The target is a globin domain-containing protein from the Closterium peracerosum-strigosum-littorale complex: MGSLGSSGAAEFILPSEQVQLIKDSFKAKIQADVPYHAMTLFINLFKIVPEAKGLISMTRDYTGPMRENKALQAHATTVLKKVVNIATNLDKEKQVEMYRTSLATLGGRHIGYGVKLKHAAKLRDAFVLTIANAMGDTWRGDVEAAWIAAYDAIEQMFVVGLVGLAAPK

The starting binder is a nanobody, numbered sequentially along its chain: QVQLVESGGGLVQPGGSLRLSCAASGFALSSAWNYWVRQAPGKGPEWLSHMSAKNGSKKYTDSVKGRFTISRDNAKNTLYLQMNSLKPDDTAVYYCVAIVRIRSLNVYWGQGTQVTVSS

Predicted structure:
Amino acid sequence: MGSLGSSGAAEFILPSEQVQLIKDSFKAKIQADVPYHAMTLFINLFKIVPEAKGLISMTRDYTGPMRENKALQAHATTVLKKVVNIATNLDKEKQVEMYRTSLATLGGRHIGYGVKLKHAAKLRDAFVLTIANAMGDTWRGDVEAAWIAAYDAIEQMFVVGLVGLAAPK
Amino acid sequence: QVQLVESGGGLVQPGGSLRLSCAASGFALSSAWNYWVRQAPGKGPEWLSHMSAKNGSKKYTDSVKGRFTISRDNAKNTLYLQMNSLKPDDTAVYYCVAIVRIRSLNVYWGQGTQVTVSS
Repeated sequence: MGSLGSSGAAEFILPSEQVQLIKDSFKAKIQADVPYHAMTLFINLFKIVPEAKGLISMTRDYTGPMRENKALQAHATTVLKKVVNIATNLDKEKQVEMYRTSLATLGGRHIGYGVKLKHAAKLRDAFVLTIANAMGDTWRGDVEAAWIAAYDAIEQMFVVGLVGLAAPK
Repeated sequence: QVQLVESGGGLVQPGGSLRLSCAASGFALSSAWNYWVRQAPGKGPEWLSHMSAKNGSKKYTDSVKGRFTISRDNAKNTLYLQMNSLKPDDTAVYYCVAIVRIRSLNVYWGQGTQVTVSS
């Protein structure tokens, strides 16, 4: 089957070199304690946009120390693992085509939760801060560019669904 | 200010053709994902086609594939939908939509242009 024009997936495909930088830096700085970094992501999100606590059932009425919120920890861990799994496979065209569909579906589900485009923008800020903090002195140049490119691709595929523009099956 | 303005709609007989235009201002269409969406009476919005930002790749829903062609003139900052072999079922309001990153992701819709295919 030839391309009927270029595939839409092609715009989200990252060079294998960038994907390798993500794999190596994740293994070096994050893999040993994914739950910790996932919680840091949500803590950073709540610092940046406090109303996000009200959008998440696990935090809406929670009054204790956030790092002790086990329900949020489980959810946050799932989120970060999914982002990393997708990011580390963005050099594979068949995988990217599948992610376009699955991320658009996921984005569409978040409409019902009250998630808006502005919340997605703030989650991007929280994600970048979280990964930068985890990388420390190694957050520079090509590593930074690779993580941002991966997240921006994932965000756009998700947002297509969040705003109701997912292609029909 | 960001604006999308559709034009080129009208009344046409079955088998006829129309070319829709969407003039964009406030951002470059070449930096955005561009879409055509239609809404027929009594139905929800239907995605028809998109053109990606960087490589200009195109995709079409099955019902319009081979009949409709999306294109973009970057110099005029205008998106087009060439519609051939029109059928009564193509009757709808047609919308131009763009997703573009201006600091954060933004979604813009045009006002729509009516297309009526009737004998």

At one end of the site, the binder's W33 in CDR1 and S52, A53 and K54 in CDR2 hydrogen-bond to target E11. Elsewhere, CDR3 lies along a target helix, pairing its R101 with the acidic D152 and E155, and setting L105, I99 and V107 against the target's V159, V160 and V163. Just beyond that helix, binder Y35 and V97 meet target L165. All structures and binding effects here are model predictions, and experiments might show something different.

The first design combines S52->N, N55->K and N106->K, which on this prediction would make binding weaker. Binder S52 hydrogen-bonds to target E11, whereas asparagine bonds to the backbone of target S7 and G8 and only rests against E11. Positions 55 and 106 stay at the fringe. The redirected bond may be the cost, though the lysines could contribute. The starting sequence remains the working design.

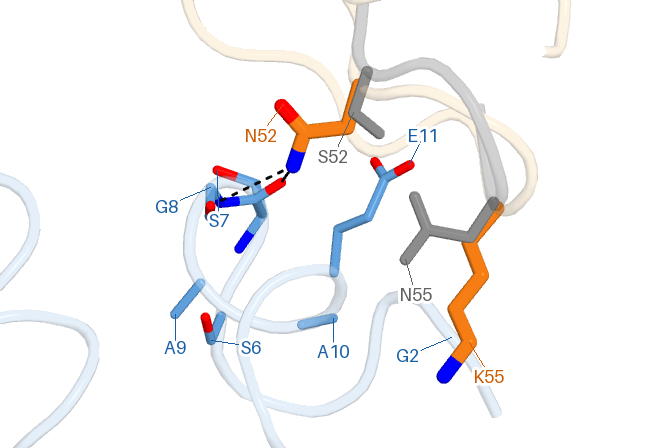
S52->N and N55->K are shown near target S7, G8, A10 and E11, with old side chains in gray, new ones in orange and target residues in blue. Here and below, any dashes link polar atoms that lie close in one sampled model; the text counts only contacts that most of the models share.

The modeled complex suggests that S57->W, K58->T and V100->I together tighten binding. At binder position 57, a hydrogen bond to the backbone of target S6 gives way to tryptophan packing against S7. Neither T58 nor I100 of the binder keeps a lasting contact, so the broad ring is the likeliest contributor, although this design does not isolate it. All three replacements enter the working design.

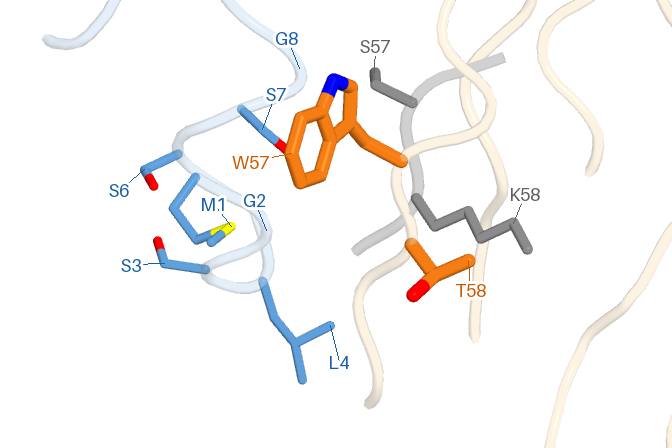
S57->W and K58->T are shown beside the target's N-terminal stretch, including S6, S7 and G8.

The thing to know about I99->L is that it is predicted to strengthen the interaction greatly. Isoleucine touches target Q156, V160 and L165, while leucine keeps only Q156, and the binder's framework residue W47 gains a hydrogen bond to the backbone of L165. Leucine branches farther from the main chain, which may let the surrounding surfaces settle together better. A residue can thus help while touching less, and L99 is carried forward.

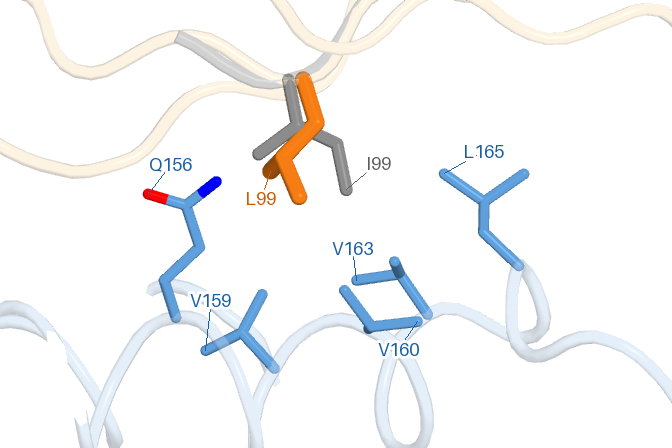
I99->L is shown among target Q156, V159, V160, V163 and L165.

With Y35->V and A53->D, predicted affinity is far lower than the working design's. Valine no longer reaches target L165, and position 53 loses its backbone hydrogen bond to target E11, perhaps because the acids repel. The binder shifts, and its W47 also lets go of L165. New contacts, including a salt bridge from binder K59 to target E97, apparently fail to compensate, and the pair is dropped.

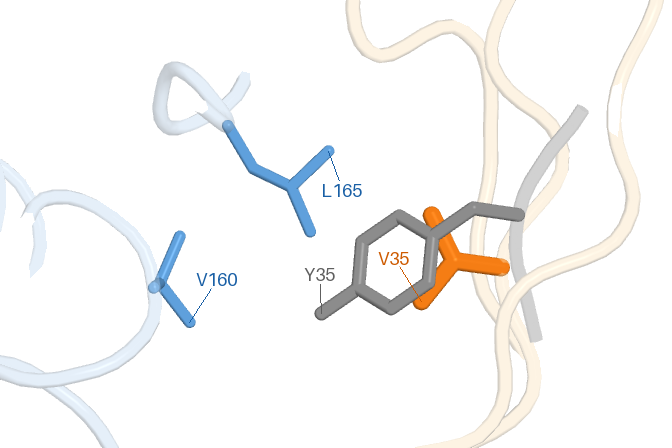
Y35->V is shown with target V160 and L165.

On this prediction, Y35->L with G56->D would make binding much weaker. In the working design, Y35 leans on target L165 and G56 only grazes target E11. The variant cannot be placed reliably, so its contacts are unknown. Losing the aromatic ring and putting an acid near E11 are both plausible causes.

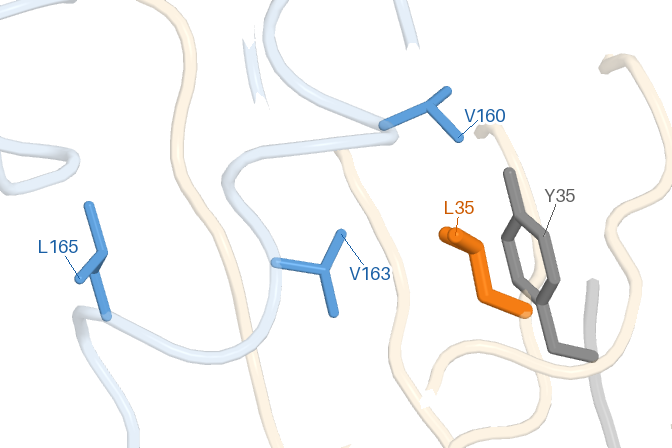
Y35->L is shown with target V160, V163 and L165.

Modeling suggests that A53->H with L105->Q loosens binding sharply, leaving no trustworthy arrangement of the complex. Binder L105 ordinarily lies across target E155, Q156 and V159, where a polar amide may pack less well. Histidine also adds bulk where the binder's backbone meets target E11, so either replacement could be responsible.

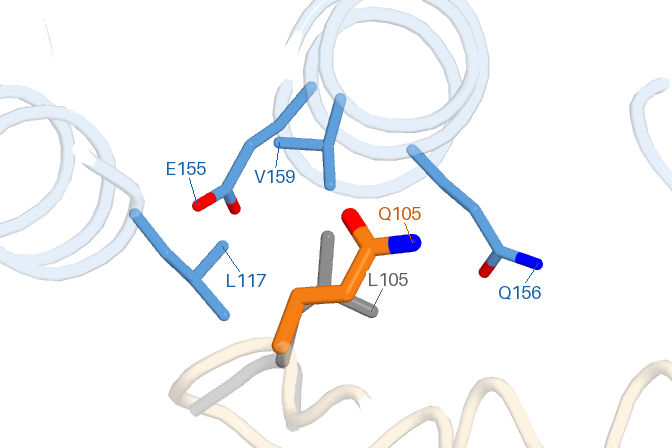
L105->Q is overlaid on the earlier design's pose, beside target L117, E155, Q156 and V159.

Taken alone, A53->N is expected to weaken the interaction greatly. Its backbone hydrogen bond to target E11 survives, but binder K54 stops packing against E11 and binder W33 loses touch with target G8. The larger side chain seems to disturb its neighbors, a reminder that a residue contacting through its backbone is not always free to vary. Alanine stays.

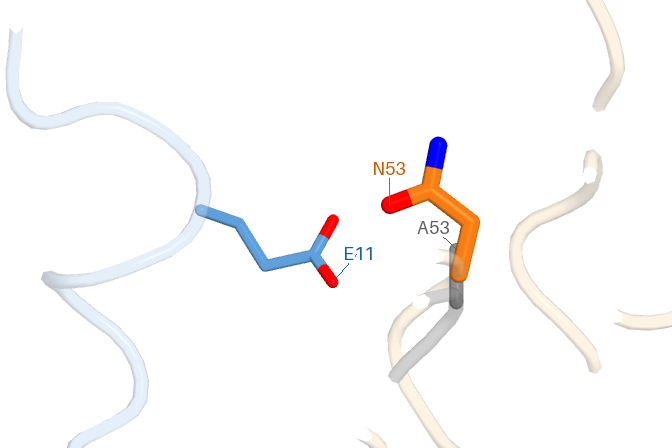
A53->N is shown next to target E11.

For W33->Y, computed affinity is far lower than that of the working design. The binder's tryptophan hydrogen-bonds to target E11 while fitting against G8, E11 and F12. Tyrosine is also aromatic and can donate a hydrogen bond, yet it gives no dependable placement. The size of the indole and the position of its donor probably both matter, and W33 is retained.

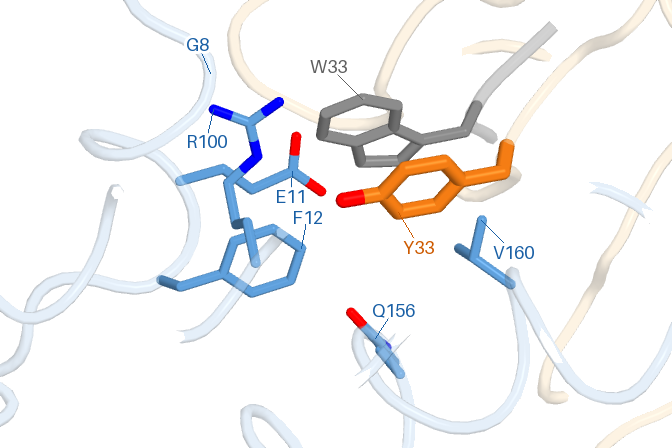
W33->Y is shown among target G8, E11, F12 and Q156.

The next design pairs G56->A with N106->L, and on this prediction binding would be much weaker. The original residues merely brush target E11 and L117, respectively, and the variant's position is uncertain, so contacts do not explain the result. One possibility is that CDR2 needs a backbone shape that glycine adopts most easily.

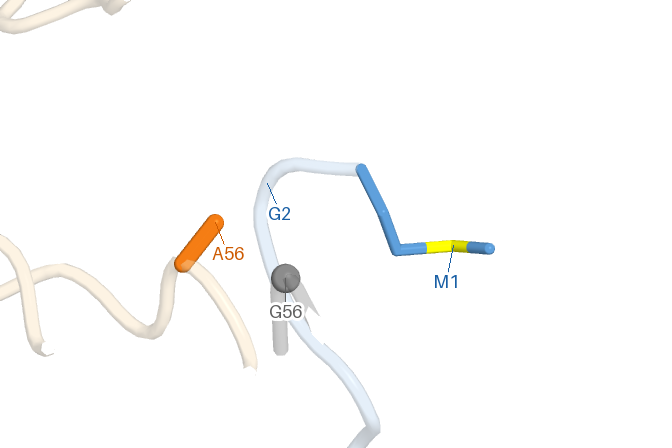
G56->A is shown with target M1 and G2.

The model suggests that S52->R, A53->G and L105->W together loosen binding severely. They remove a hydroxyl that bonds to target E11, make the neighboring backbone more flexible, and put a large ring where leucine fits against the target helix. No convincing complex emerges, and the loss cannot be assigned to any single replacement.

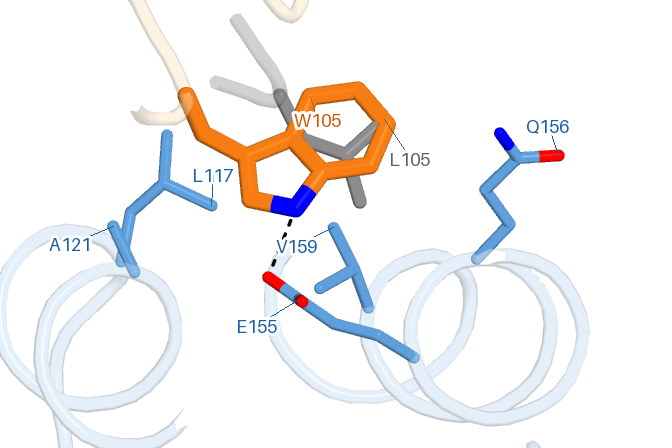
L105->W is shown with target L117, A121, E155, Q156 and V159.

The thing to know about A53->T with S104->A is that the pair weakens the predicted interaction. Binder position 104 remains marginal, near target A121. Binder positions 53 and 55, however, lose their backbone hydrogen bonds to target E11, and W33 parts from target G8. This again suggests that position 53 has little room beyond alanine. The working design is unchanged.

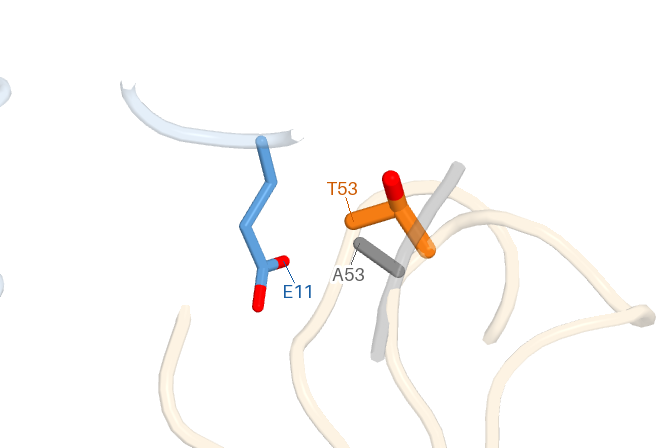
A53->T is shown next to target E11.

With S52->D and N55->S, predicted affinity is higher than the working design's. Aspartate gives up serine's hydrogen bond to target E11 and sits close to that like charge, but forms a salt bridge with target R100, which also gains a hydrogen bond with binder H50. The new S55 keeps the backbone bond to E11, adds a side-chain bond, and rests against target A10. Binder K54 also bonds to the backbone of E11, and W33 reaches target Q156. This richer network plausibly outweighs the repulsion, and both replacements join the working design.

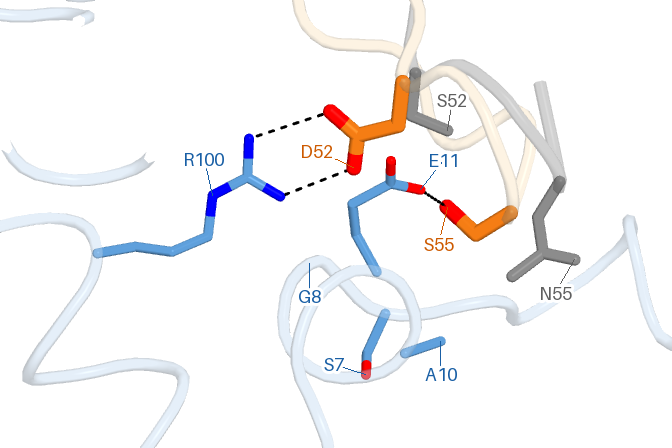
S52->D and N55->S are shown with target S7, G8, A10, E11 and R100.

On this prediction, Y35->M, R101->K and V107->H would make binding much weaker, with no reliable geometry to inspect. Lysine keeps the charge of binder R101 but lacks the broad guanidinium group that suits bridging target D152 and E155. The other replacements alter the side chains covering target L165 and V163, so the cause remains open.

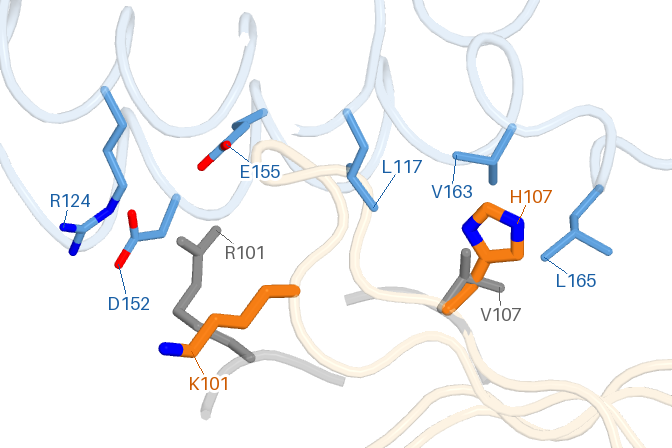
R101->K and V107->H are overlaid on the earlier design's pose, near target R124, D152, E155 and V163.

Modeling suggests that S55->R, R101->N and L105->I greatly loosen binding, and the binder's placement becomes doubtful. Asparagine cannot form salt bridges with target D152 and E155, arginine may crowd the spot beside target A10 and E11, and isoleucine reshapes the surface facing target V159. Any of these could matter, and none is kept.

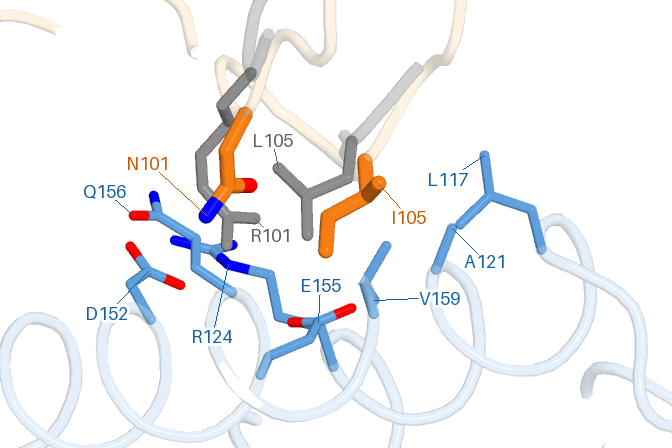
L105->I and R101->N are shown with target D152, E155, Q156 and V159.

Together, D52->N and L99->F are predicted to weaken the interaction greatly. A neutral amide cannot keep the salt bridge to target R100, and phenylalanine may be too large for the space where binder L99 now touches target V159. These are inferences from the working design, since the variant has no well-defined bound position.

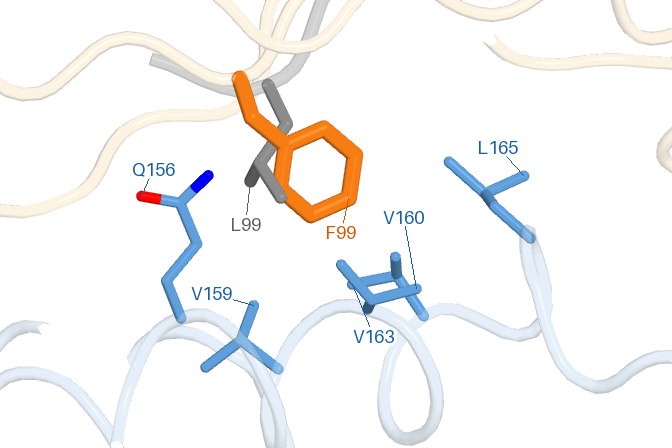
L99->F is shown among target Q156, V159, V160, V163 and L165.

For the reversion W57->S, computed affinity is similar to the working design's. By now the tryptophan bonds to the backbone of target S6 and spreads over target S6, S7, G8 and R100. Serine touches only S6, and binder R101 loses its bond to the backbone of target D152. The ring therefore seems dispensable in this background, which cautions against crediting it alone for the earlier gain. The working design keeps W57.

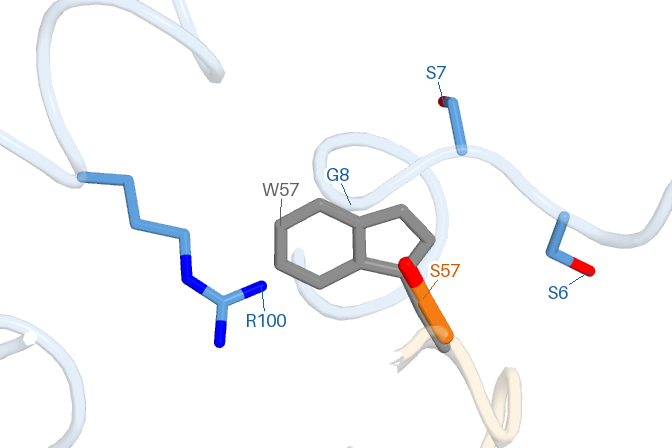
W57->S is shown with target S6, S7, G8 and R100.

On this prediction, S55->T would leave binding about the same. Threonine preserves the hydroxyl, the hydrogen bonds to target E11 and the contact with target A10. It adds packing against E11, while binder R101 again loses its bond to the backbone of target D152. Either small hydroxyl residue appears to fit, and S55 stays.

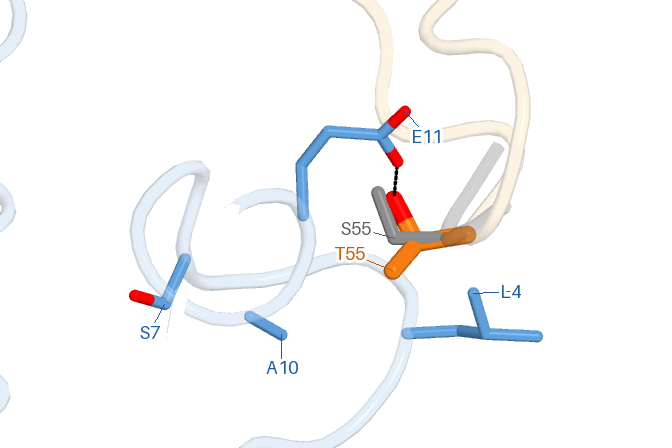
S55->T is shown with target L4, S7, A10 and E11.

The best design overall carries S52->D, N55->S, S57->W, K58->T, I99->L and V100->I, and is predicted to bind far better than the start, with a confidently modeled interface: QVQLVESGGGLVQPGGSLRLSCAASGFALSSAWNYWVRQAPGKGPEWLSHMDAKSGWTKYTDSVKGRFTISRDNAKNTLYLQMNSLKPDDTAVYYCVALIRIRSLNVYWGQGTQVTVSS

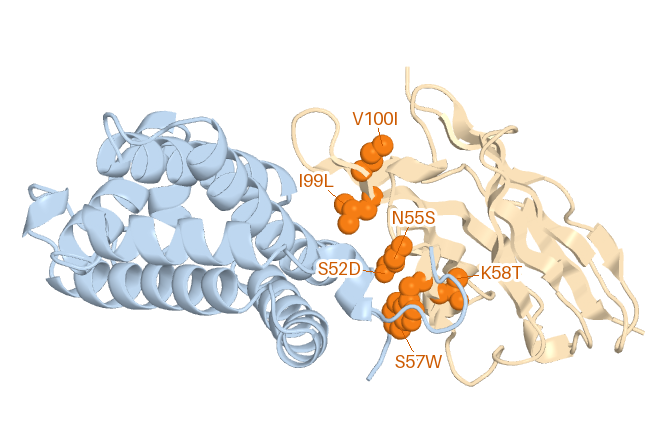
The whole final complex is shown with the target in pale blue, the binder in pale orange and the side chains that differ from the start as orange spheres.

Around target E11, the predictions favor a binder with tryptophan at 33 and a close-fitting CDR2 rich in hydrogen bonds. That means alanine at 53, serine or threonine at 55 and, alongside that hydroxyl, aspartate at 52 to engage target R100. Position 57 accepts tryptophan or serine. Along the target's hydrophobic stretch from V159 to L165, leucine at binder position 99 is the clearest single gain, accompanied by Y35, W47, V97, L105 and V107, while binder R101 answers the acidic D152 and E155.

The predictions argue most directly against tyrosine at 33 and asparagine at 53, and every other replacement of A53 also belongs to a poorer design. Changes at binder Y35, G56, R101, L105 and V107, and phenylalanine at 99, fare badly too, but they appear only in combinations, so avoiding them is a precaution with less direct support.